Designing a minibinder against an anti-sigma factor antagonist

The site on this anti-sigma factor antagonist from uncultured Sulfurovum sp. poses a problem of mixed chemistry. Its helices expose leucines and isoleucines among serines and charged side chains, so a binder must cover greasy surface without stranding polar groups away from water. Every structure and outcome here is computed, and none is measured.

Target sequence: MTKITQVENSKQIIVDIKRKKLDVSNMKALKDDILKVIGEENHHLIINLKEVEFIDSSGLSVLISVFKHLKTLEGSLELSALNEQPIELLEITQLDKIFTITEASN

Starting binder, 92 residues: GKSFFEYIFEFIEEFKEAFLKKDKKGMKELFKYYLDKVKDSKLSKIFKIILKFIQFDIKQRGKNSKDPKDIDQAEDSLFEFDFEDYVELLAN

Co-folded model of the target and the binder:
């Protein structure tokens, strides 16, 4: 379940994740939704994780896959509004040094 | 000698096998073996990060759900993780 918003006066798309968990139960559907958002011209994506309280390794694989896909299109990925467990996951995996993160608390 | 990625992928394949067998002692011995064998400081750092990630993921499985169905699915999530993509990000 996602909400998609085009940022006016920019080529950015905001994807709001309306789930408390990103895990094996919903990761495939989420990946499909995000890939549909990534069109031929709009390759700058902000994923709003405000409602996401938990990410497991399968959910993390989605973020990695999306990041690498956007990189091949010379686009960008930004993660915003991360909660405590997702921040800890990114720090442990060192992906906090690779992903662009905004409004994250550390 | 083996290349940087060959060590990592060899470890990952052996770890996945031990994980499927639920061999906790085997997984621990595997980490010790590869950390001991790898003397390169950059490669050693990457192995330590992978160790921390796997330990974190296993620990989270016990906190996430007590439903046997959810527990079985959570065990599969680490097996489905694309370590090759992840390691390539870390190495570059």
């Amino acid at each position: 379940m996602t909400k998609i918003t085009q940022v006016e006066n920019s080529k950015q798309i905001i994807v709001d994740i309306k789930r408390k968990k990103l895990d094996v139960s919903n990761m495939k559907a989420l990946k499909d939704d995000i890939l549909k958002v990534i069109g031929e011209e709009n390759h700058h994506l902000i994923i709003n994780l405000k409602e996401v309280e938990f990410i497991d390794s399968s959910g993390l694989s989605v973020l990695i896959s999306v990041f690498k896909h956007l990189k091949t299109l010379e686009g960008s990925l930004e993660l915003s509004a991360l909660n405590e467990q997702p921040i800890e996951l990114l720090e442990i995996t060192q992906l906090d040094k690779i992903f662009t993160i905004t409004e994250a608390s550390n | 000698g083996k290349s940087f990625f060959e060590y990592i992928f060899e470890f990952i394949e052996e770890f996945k096998e031990a994980f499927l067998k639920k061999d906790k002692k085997g997984m621990k011995e595997l980490f010790k073996y590869y950390l001991d064998k790898v003397k390169d400081s950059k490669l050693s750092k990457i192995f330590k990060i992978i160790l921390k990630f796997i330990q974190f993921d296993i620990k989270q499985r016990g906190k996430n759900s007590k439903d046997p169905k959810d527990i079985d699915q959570a065990e599969d999530s680490l097996f489905e993780f694309d370590f090759e993509d992840y390691v390539e990000l870390l190495a570059n």

The binder meets the target through its third and fourth helices and the loop between them. Each step alters the best design so far. Residues belong to the binder unless identified as the target's.

The first step is L78P, in the loop, where the Leu78 backbone hydrogen-bonds to target Ser57. The variant is predicted to outperform the starting design, and Pro78 is carried forward. Proline only grazes Ser57 and Ser77 loses its bonds to it, but Asp57 gains a hydrogen bond to that serine's side chain and Arg61 gains one to target Ser58. A stiffer loop may let the third helix settle closer.

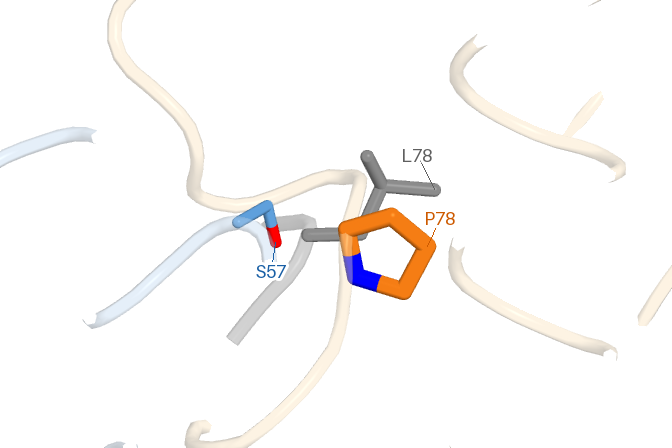
L78P beside target Ser57, with the old side chain gray, the new one orange and target residues blue. In every panel, a dashed line is a polar contact in that particular model; a bond that most other predictions lack is treated as absent in the text.

Next come R61S and L89M. Arg61, in the third helix, forms a salt bridge with target Asp56 and hydrogen bonds with target Ser57 and Ser58, while Leu89, in the fourth, touches target Phe67. With both introduced, the predicted verdict is a large impairment. Met89 reaches more hydrophobic surface, including target Ile64, Leu95, Ile98 and Phe99, but Ser61 loses the arginine's polar bonds, which may outweigh that gain.

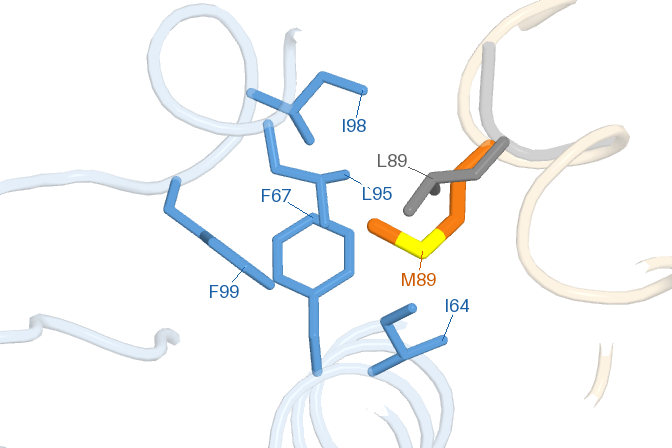
L89M with target Ile64, Phe67, Leu95, Ile98 and Phe99.

I49T and F53L alter the third helix, where Ile49 lies against target Thr93 and Gln94, and Phe53 against target Ser57, Leu60, Leu89 and Thr93. In sum, the prediction is a major setback. No reliable bound arrangement emerges. Both side chains shrink, which plausibly leaves the hydrophobic patch underfilled.

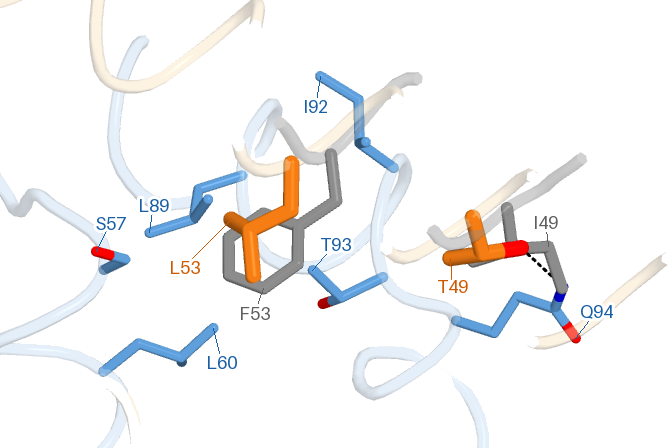
F53L and I49T with target Leu60, Leu89, Thr93 and Gln94.

R61N changes only the arginine that bonds to target Asp56, Ser57 and Ser58. This binder is expected to underperform the best design so far. Asn61 merely brushes target Phe54 and Asp56. Although Ser77 regains its bonds to target Ser57, a short neutral amide seems unable to replace a long, charged group.

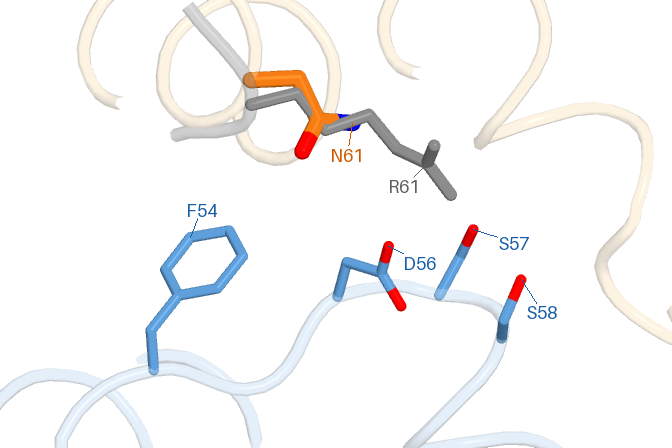
R61N with target Phe54, Asp56, Ser57 and Ser58.

N64V, F81T and Y86F come together. Asn64 touches target Phe54, and loop residue Phe81 covers target Ser57, Leu60, Ser61 and Ile64. Tyr86, in the fourth helix, rests on target Ile64, Thr93 and Leu95 and hydrogen-bonds to the Thr93 backbone. If these go in, predicted binding is impaired. Val64 loses contact, Thr81 trades broad cover for a bond to the target's Ser57 backbone, and Phe86 keeps its packing without the hydroxyl bond. Any of these losses could contribute.

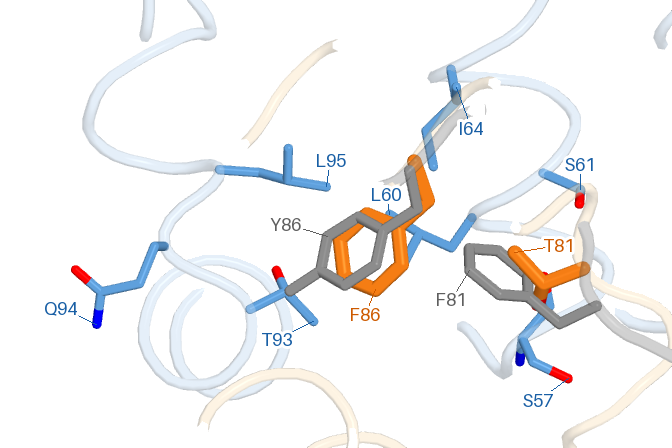
Y86F and F81T with target Ser57, Leu60, Ile64, Thr93 and Leu95.

F15M, in the first helix, and G62K, in the third, replace residues with no stable target contact. The computed result is an improvement, and both are kept. Neither new residue engages the target, so contacts do not explain the gain. Replacing a glycine may steady the helix, but the two effects cannot be separated.

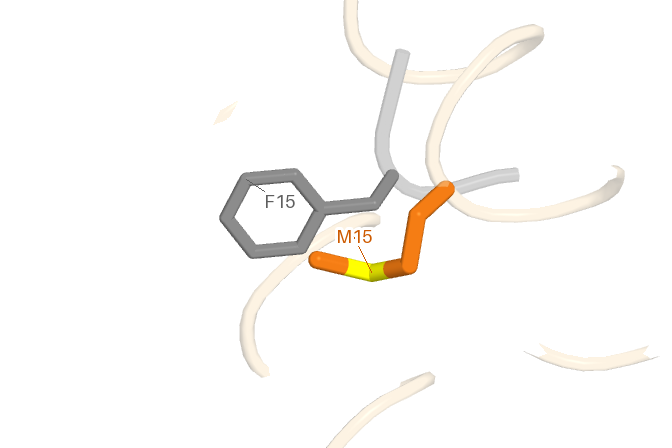
F15M, with no target residue near enough to draw.

R61H and N64L replace the arginine paired with target Asp56 and an asparagine that now touches target Phe54 and makes a backbone hydrogen bond with target Lys21. The variant is predicted to trail the best design so far. His61 hydrogen-bonds to Asp56 but gives up the salt bridge and both serines, and Leu64 keeps only Phe54. The thinner polar network is a likely cause.

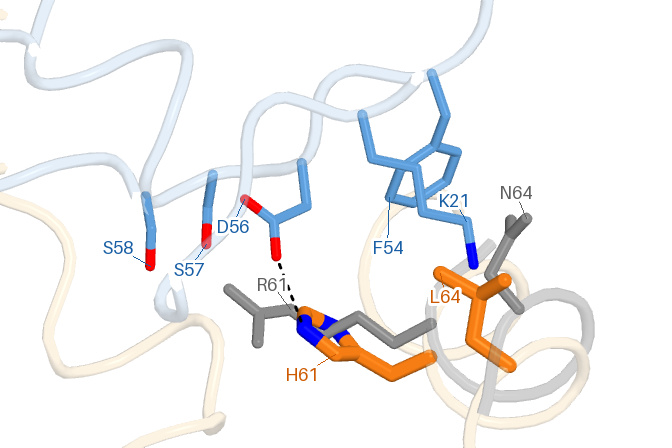
R61H and N64L with target Lys21, Phe54, Asp56, Ser57 and Ser58.

I49M, at the contact with target Thr93 and Gln94, is combined with R61N, at the salt bridge to target Asp56. With this pair, the modelled verdict is severe impairment. Met49 retains only Gln94, Asn61 again makes little contact, and Phe53 slips off target Leu60. The drop exceeds that for R61N alone, hinting that methionine adds a cost, though the background has changed.

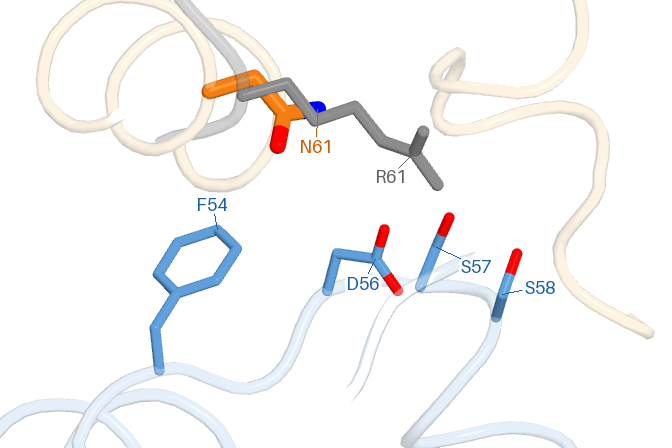
R61N with target Phe54, Asp56, Ser57 and Ser58.

R61Y puts an aromatic ring where arginine meets target Asp56, Ser57 and Ser58. The prediction amounts to a large setback. Tyr61 finds no lasting partner, and Gln60 loses its hydrogen bond to target Gln85. Bulk apparently cannot stand in for arginine's charge and hydrogen bonding.

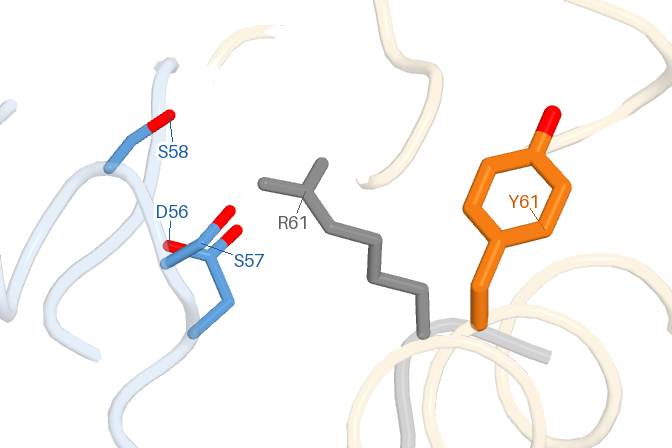
R61Y with target Asp56, Ser57 and Ser58.

I49L, F56W and Q60Y all fall in the third helix. Ile49 meets target Thr93 and Gln94, Phe56 lies on target Glu88, Leu89 and Ile92, and Gln60 touches target Phe54 and bonds to target Gln85. The binder is computed to underperform the best design so far. Leu49 loses Thr93, Trp56 trades Glu88 for Gln85, and Tyr60 keeps Phe54 without the hydrogen bond. Asp57 also loses part of its hold on target Ser57, so the larger rings may displace the helix.

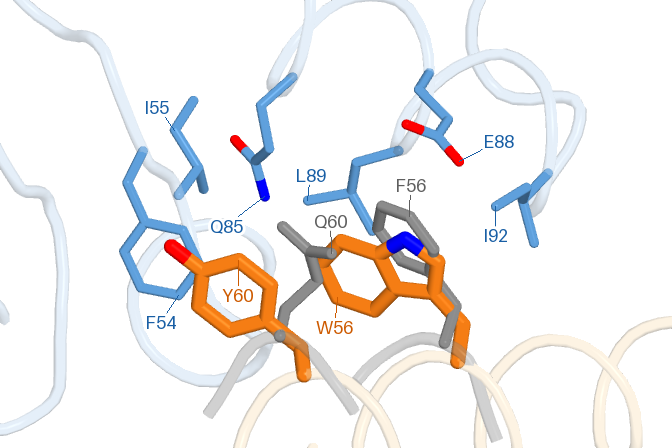
F56W and Q60Y with target Phe54, Gln85, Glu88, Leu89 and Ile92.

F81W enlarges the ring over target Leu60 and Ile64, while L90K charges a fourth-helix residue that skims target Thr93, Gln94 and Ile98. If both are introduced, binding is expected to suffer greatly. The complex cannot be modelled with confidence. Crowding by the indole or a charge beside hydrophobic surface could be responsible.

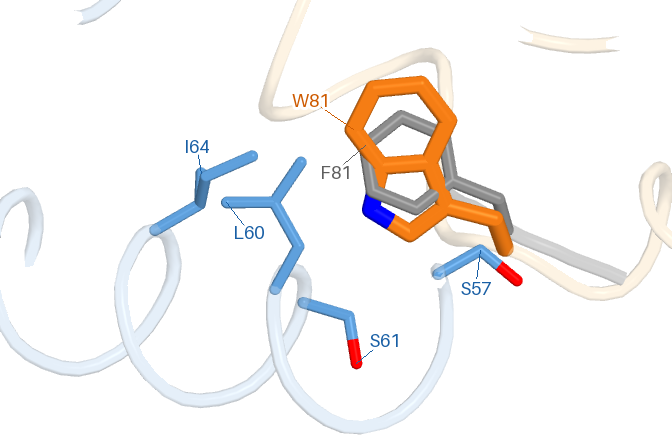
F81W with target Ser57, Leu60, Ser61 and Ile64.

F53Y, R61K and D85N alter the ring on target Leu60 and Leu89, the arginine at target Asp56, and a fourth-helix salt bridge to target Lys68. Together they make a major predicted setback. Tyr53 loses Leu60, Lys61 holds no stable contact, and Asn85 keeps a hydrogen bond to Lys68. Asp57 also lets go of target Ser57. Positive charge alone may be insufficient at position 61, though the blame cannot be apportioned.

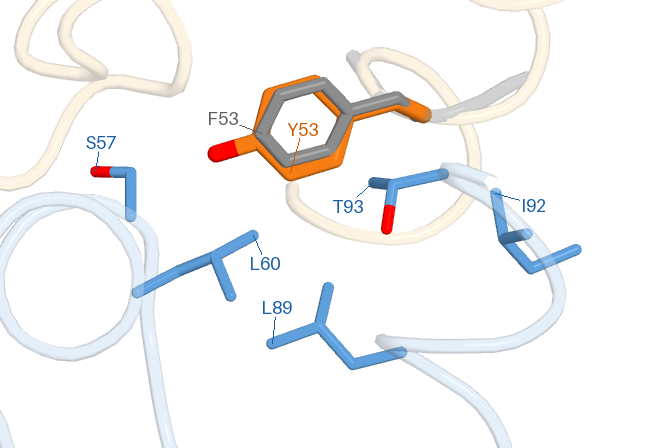
F53Y with target Ser57, Leu60, Leu89, Ile92 and Thr93.

I49R and P78D place charges at the contact with target Thr93 and Gln94 and at the proline grazing target Ser57. The variant is predicted to fall far behind the best design so far. Arg49 bonds to the backbone of target Ile92 but leaves Thr93, and Asp78 only brushes target Val24 and Ser58. Lost packing and a looser loop are both plausible causes.

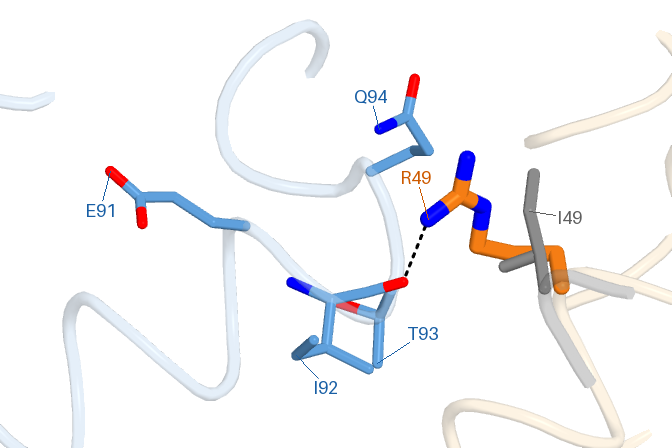
I49R with target Glu91, Ile92, Thr93 and Gln94.

Y86T and L89A shorten the tyrosine on target Ile64, Thr93 and Leu95 and the leucine on target Ile64 and Phe67. With these in place, the computed verdict is a large impairment. Thr86 scarcely reaches Ile64, and Ala89 only grazes target Ile98. The fourth helix probably loses most of its hydrophobic grip.

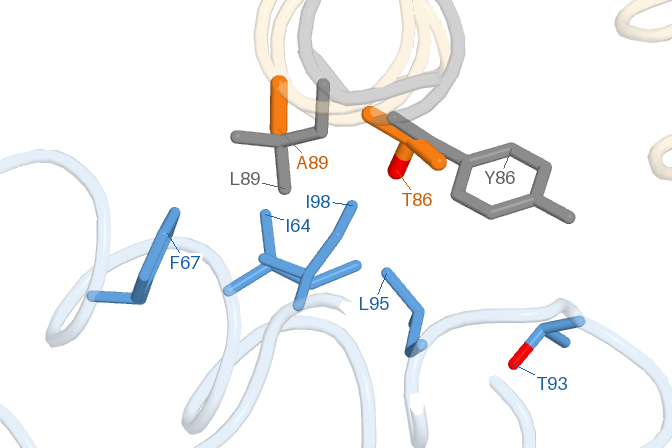
Y86T and L89A with target Ile64, Phe67, Thr93, Leu95 and Ile98.

R61T, F81T and Y86V replace the arginine at target Asp56 and the two rings flanking target Ile64. The expected outcome is a severe setback. No dependable docking results, presumably because short, branched side chains can neither span the polar gap nor cover the hydrophobic surface.

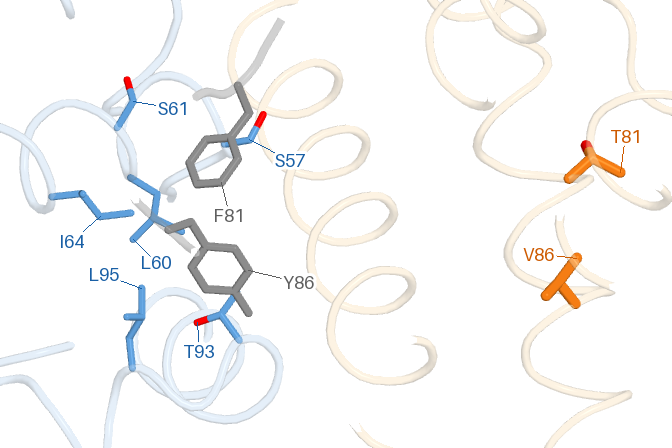
F81T and Y86V, overlaid on the earlier design's pose, with target Leu60, Ile64, Thr93 and Leu95.

I58F changes a third-helix residue with no steady target contact. It comes with D76K, where the loop touches target Val24 and lies near the like charge of target Asp56, and P78L, beside target Ser57. This binder is predicted to underperform the best design so far. Phe58 and Lys76 make no lasting contact, and Leu78 only skims Ser57. Losing Val24 or the proline's rigidity may outweigh any relief of repulsion.

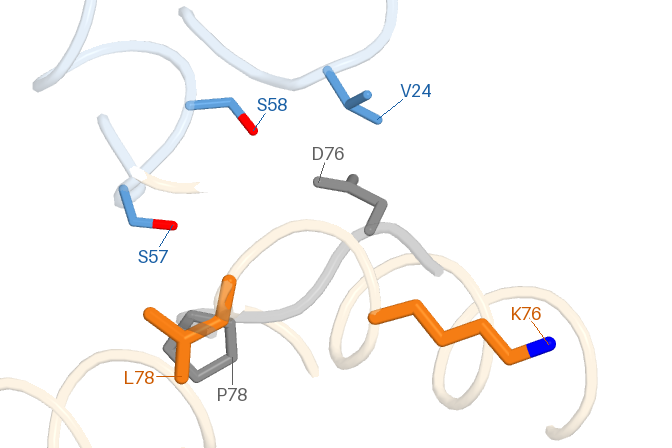
D76K and P78L with target Val24, Ser57 and Ser58.

F56M replaces the ring on target Glu88, Leu89 and Ile92. If it is introduced, the modelled verdict is impairment. Met56 touches the same residues, so the contacts offer no explanation. A flat, rigid ring may simply fit better than a flexible chain.

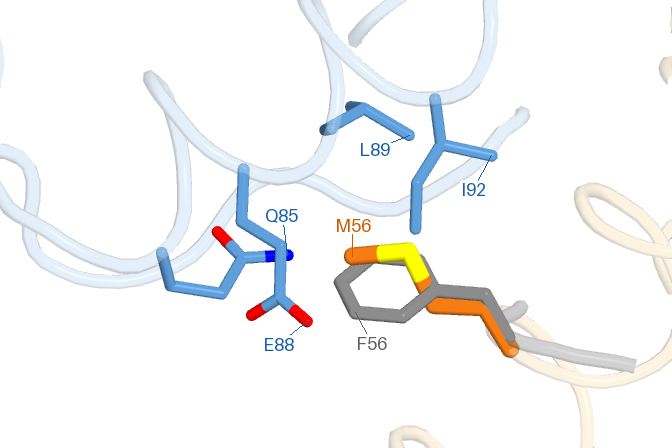
F56M with target Gln85, Glu88, Leu89 and Ile92.

D57N, Y86N and L90T change the aspartate that bonds to target Ser57 close to target Asp56, the tyrosine over target Leu95, and the leucine near target Ile98. The prediction comes out as a large setback. The binder finds no trustworthy placement. Losing Tyr86 fits the earlier trouble at that position, but its share is not isolated.

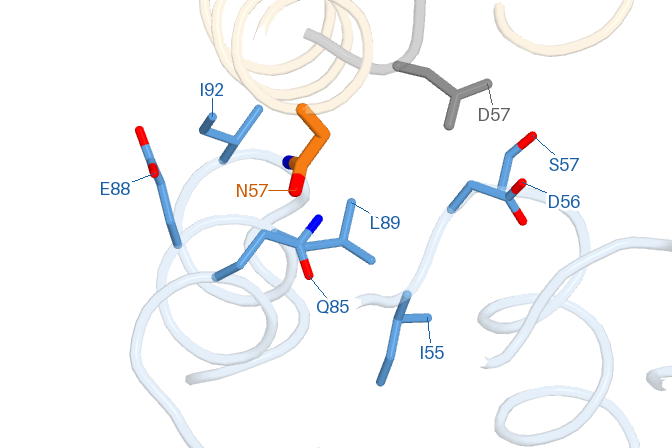
D57N, overlaid on the earlier design's pose, with target Ile55, Asp56 and Ser57.

F56Y, D57E and D85S alter the ring on target Glu88, Leu89 and Ile92, the aspartate bonded to target Ser57, and the salt bridge to target Lys68. The variant is predicted to outperform the best design so far, and all three are kept. Tyr56 preserves the packing and adds hydrogen bonds to target Gln85 and Glu88. Glu57 only grazes Ser57 and no longer crowds the charge of target Asp56, while Ser85 touches Lys68 without a salt bridge. Gln60 loses its contacts. The new hydroxyl bonds and reduced repulsion could both help, but neither is tested alone.

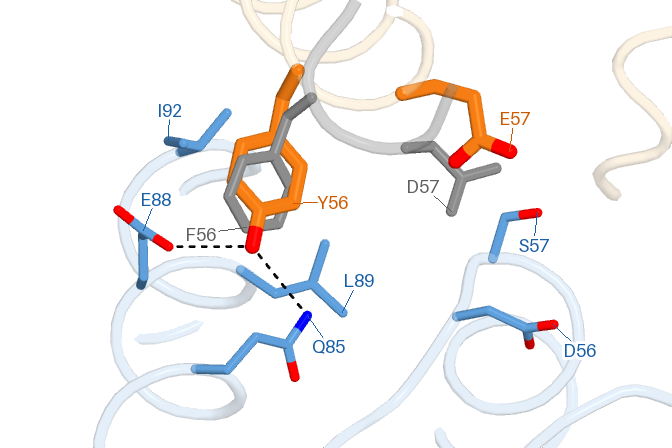
F56Y and D57E with target Asp56, Ser57, Gln85, Glu88, Leu89 and Ile92.

This is the best design overall, combining F15M, F56Y, D57E, G62K, L78P and D85S. It is predicted to bind far better than the start, with a confidently modelled interface.

Final sequence: GKSFFEYIFEFIEEMKEAFLKKDKKGMKELFKYYLDKVKDSKLSKIFKIILKFIQYEIKQRKKNSKDPKDIDQAEDSPFEFDFESYVELLAN

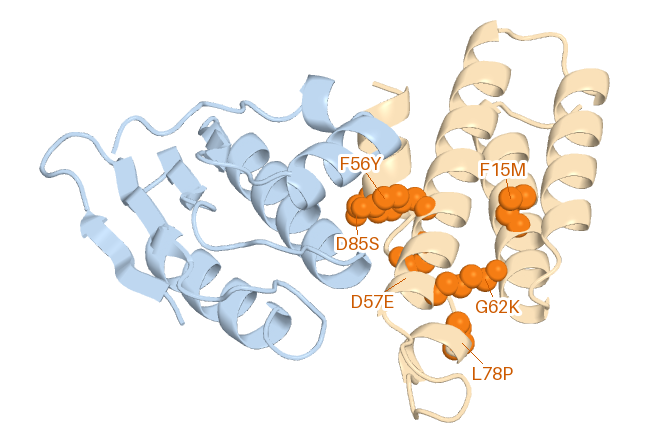
The final complex, with the target pale blue, the binder pale orange and side chains that differ from the start as orange spheres.

The predictions favor full hydrophobic cover with polar bonds at its edges. Ile49 and Phe53 cover target Thr93 and Leu89, while Phe81, Tyr86 and Leu89 cover target Leu60, Ile64, Phe67 and Leu95. Designs that change these residues fare worse, although each change comes with others. Position 56 appears to suit a six-membered ring, with tyrosine's hydroxyl reaching target Gln85 and Glu88. At target Lys68, Glu88 supplies a salt bridge and position 85 can be neutral.

The predictions also favor proline at 78 and arginine at 61. Every design replacing that arginine does worse, though its bonds around target Asp56 are not among the final model's steady contacts. They argue against small or polar replacements for the core hydrophobic residues, methionine at 56 and, less firmly, tryptophan at 56 or 81.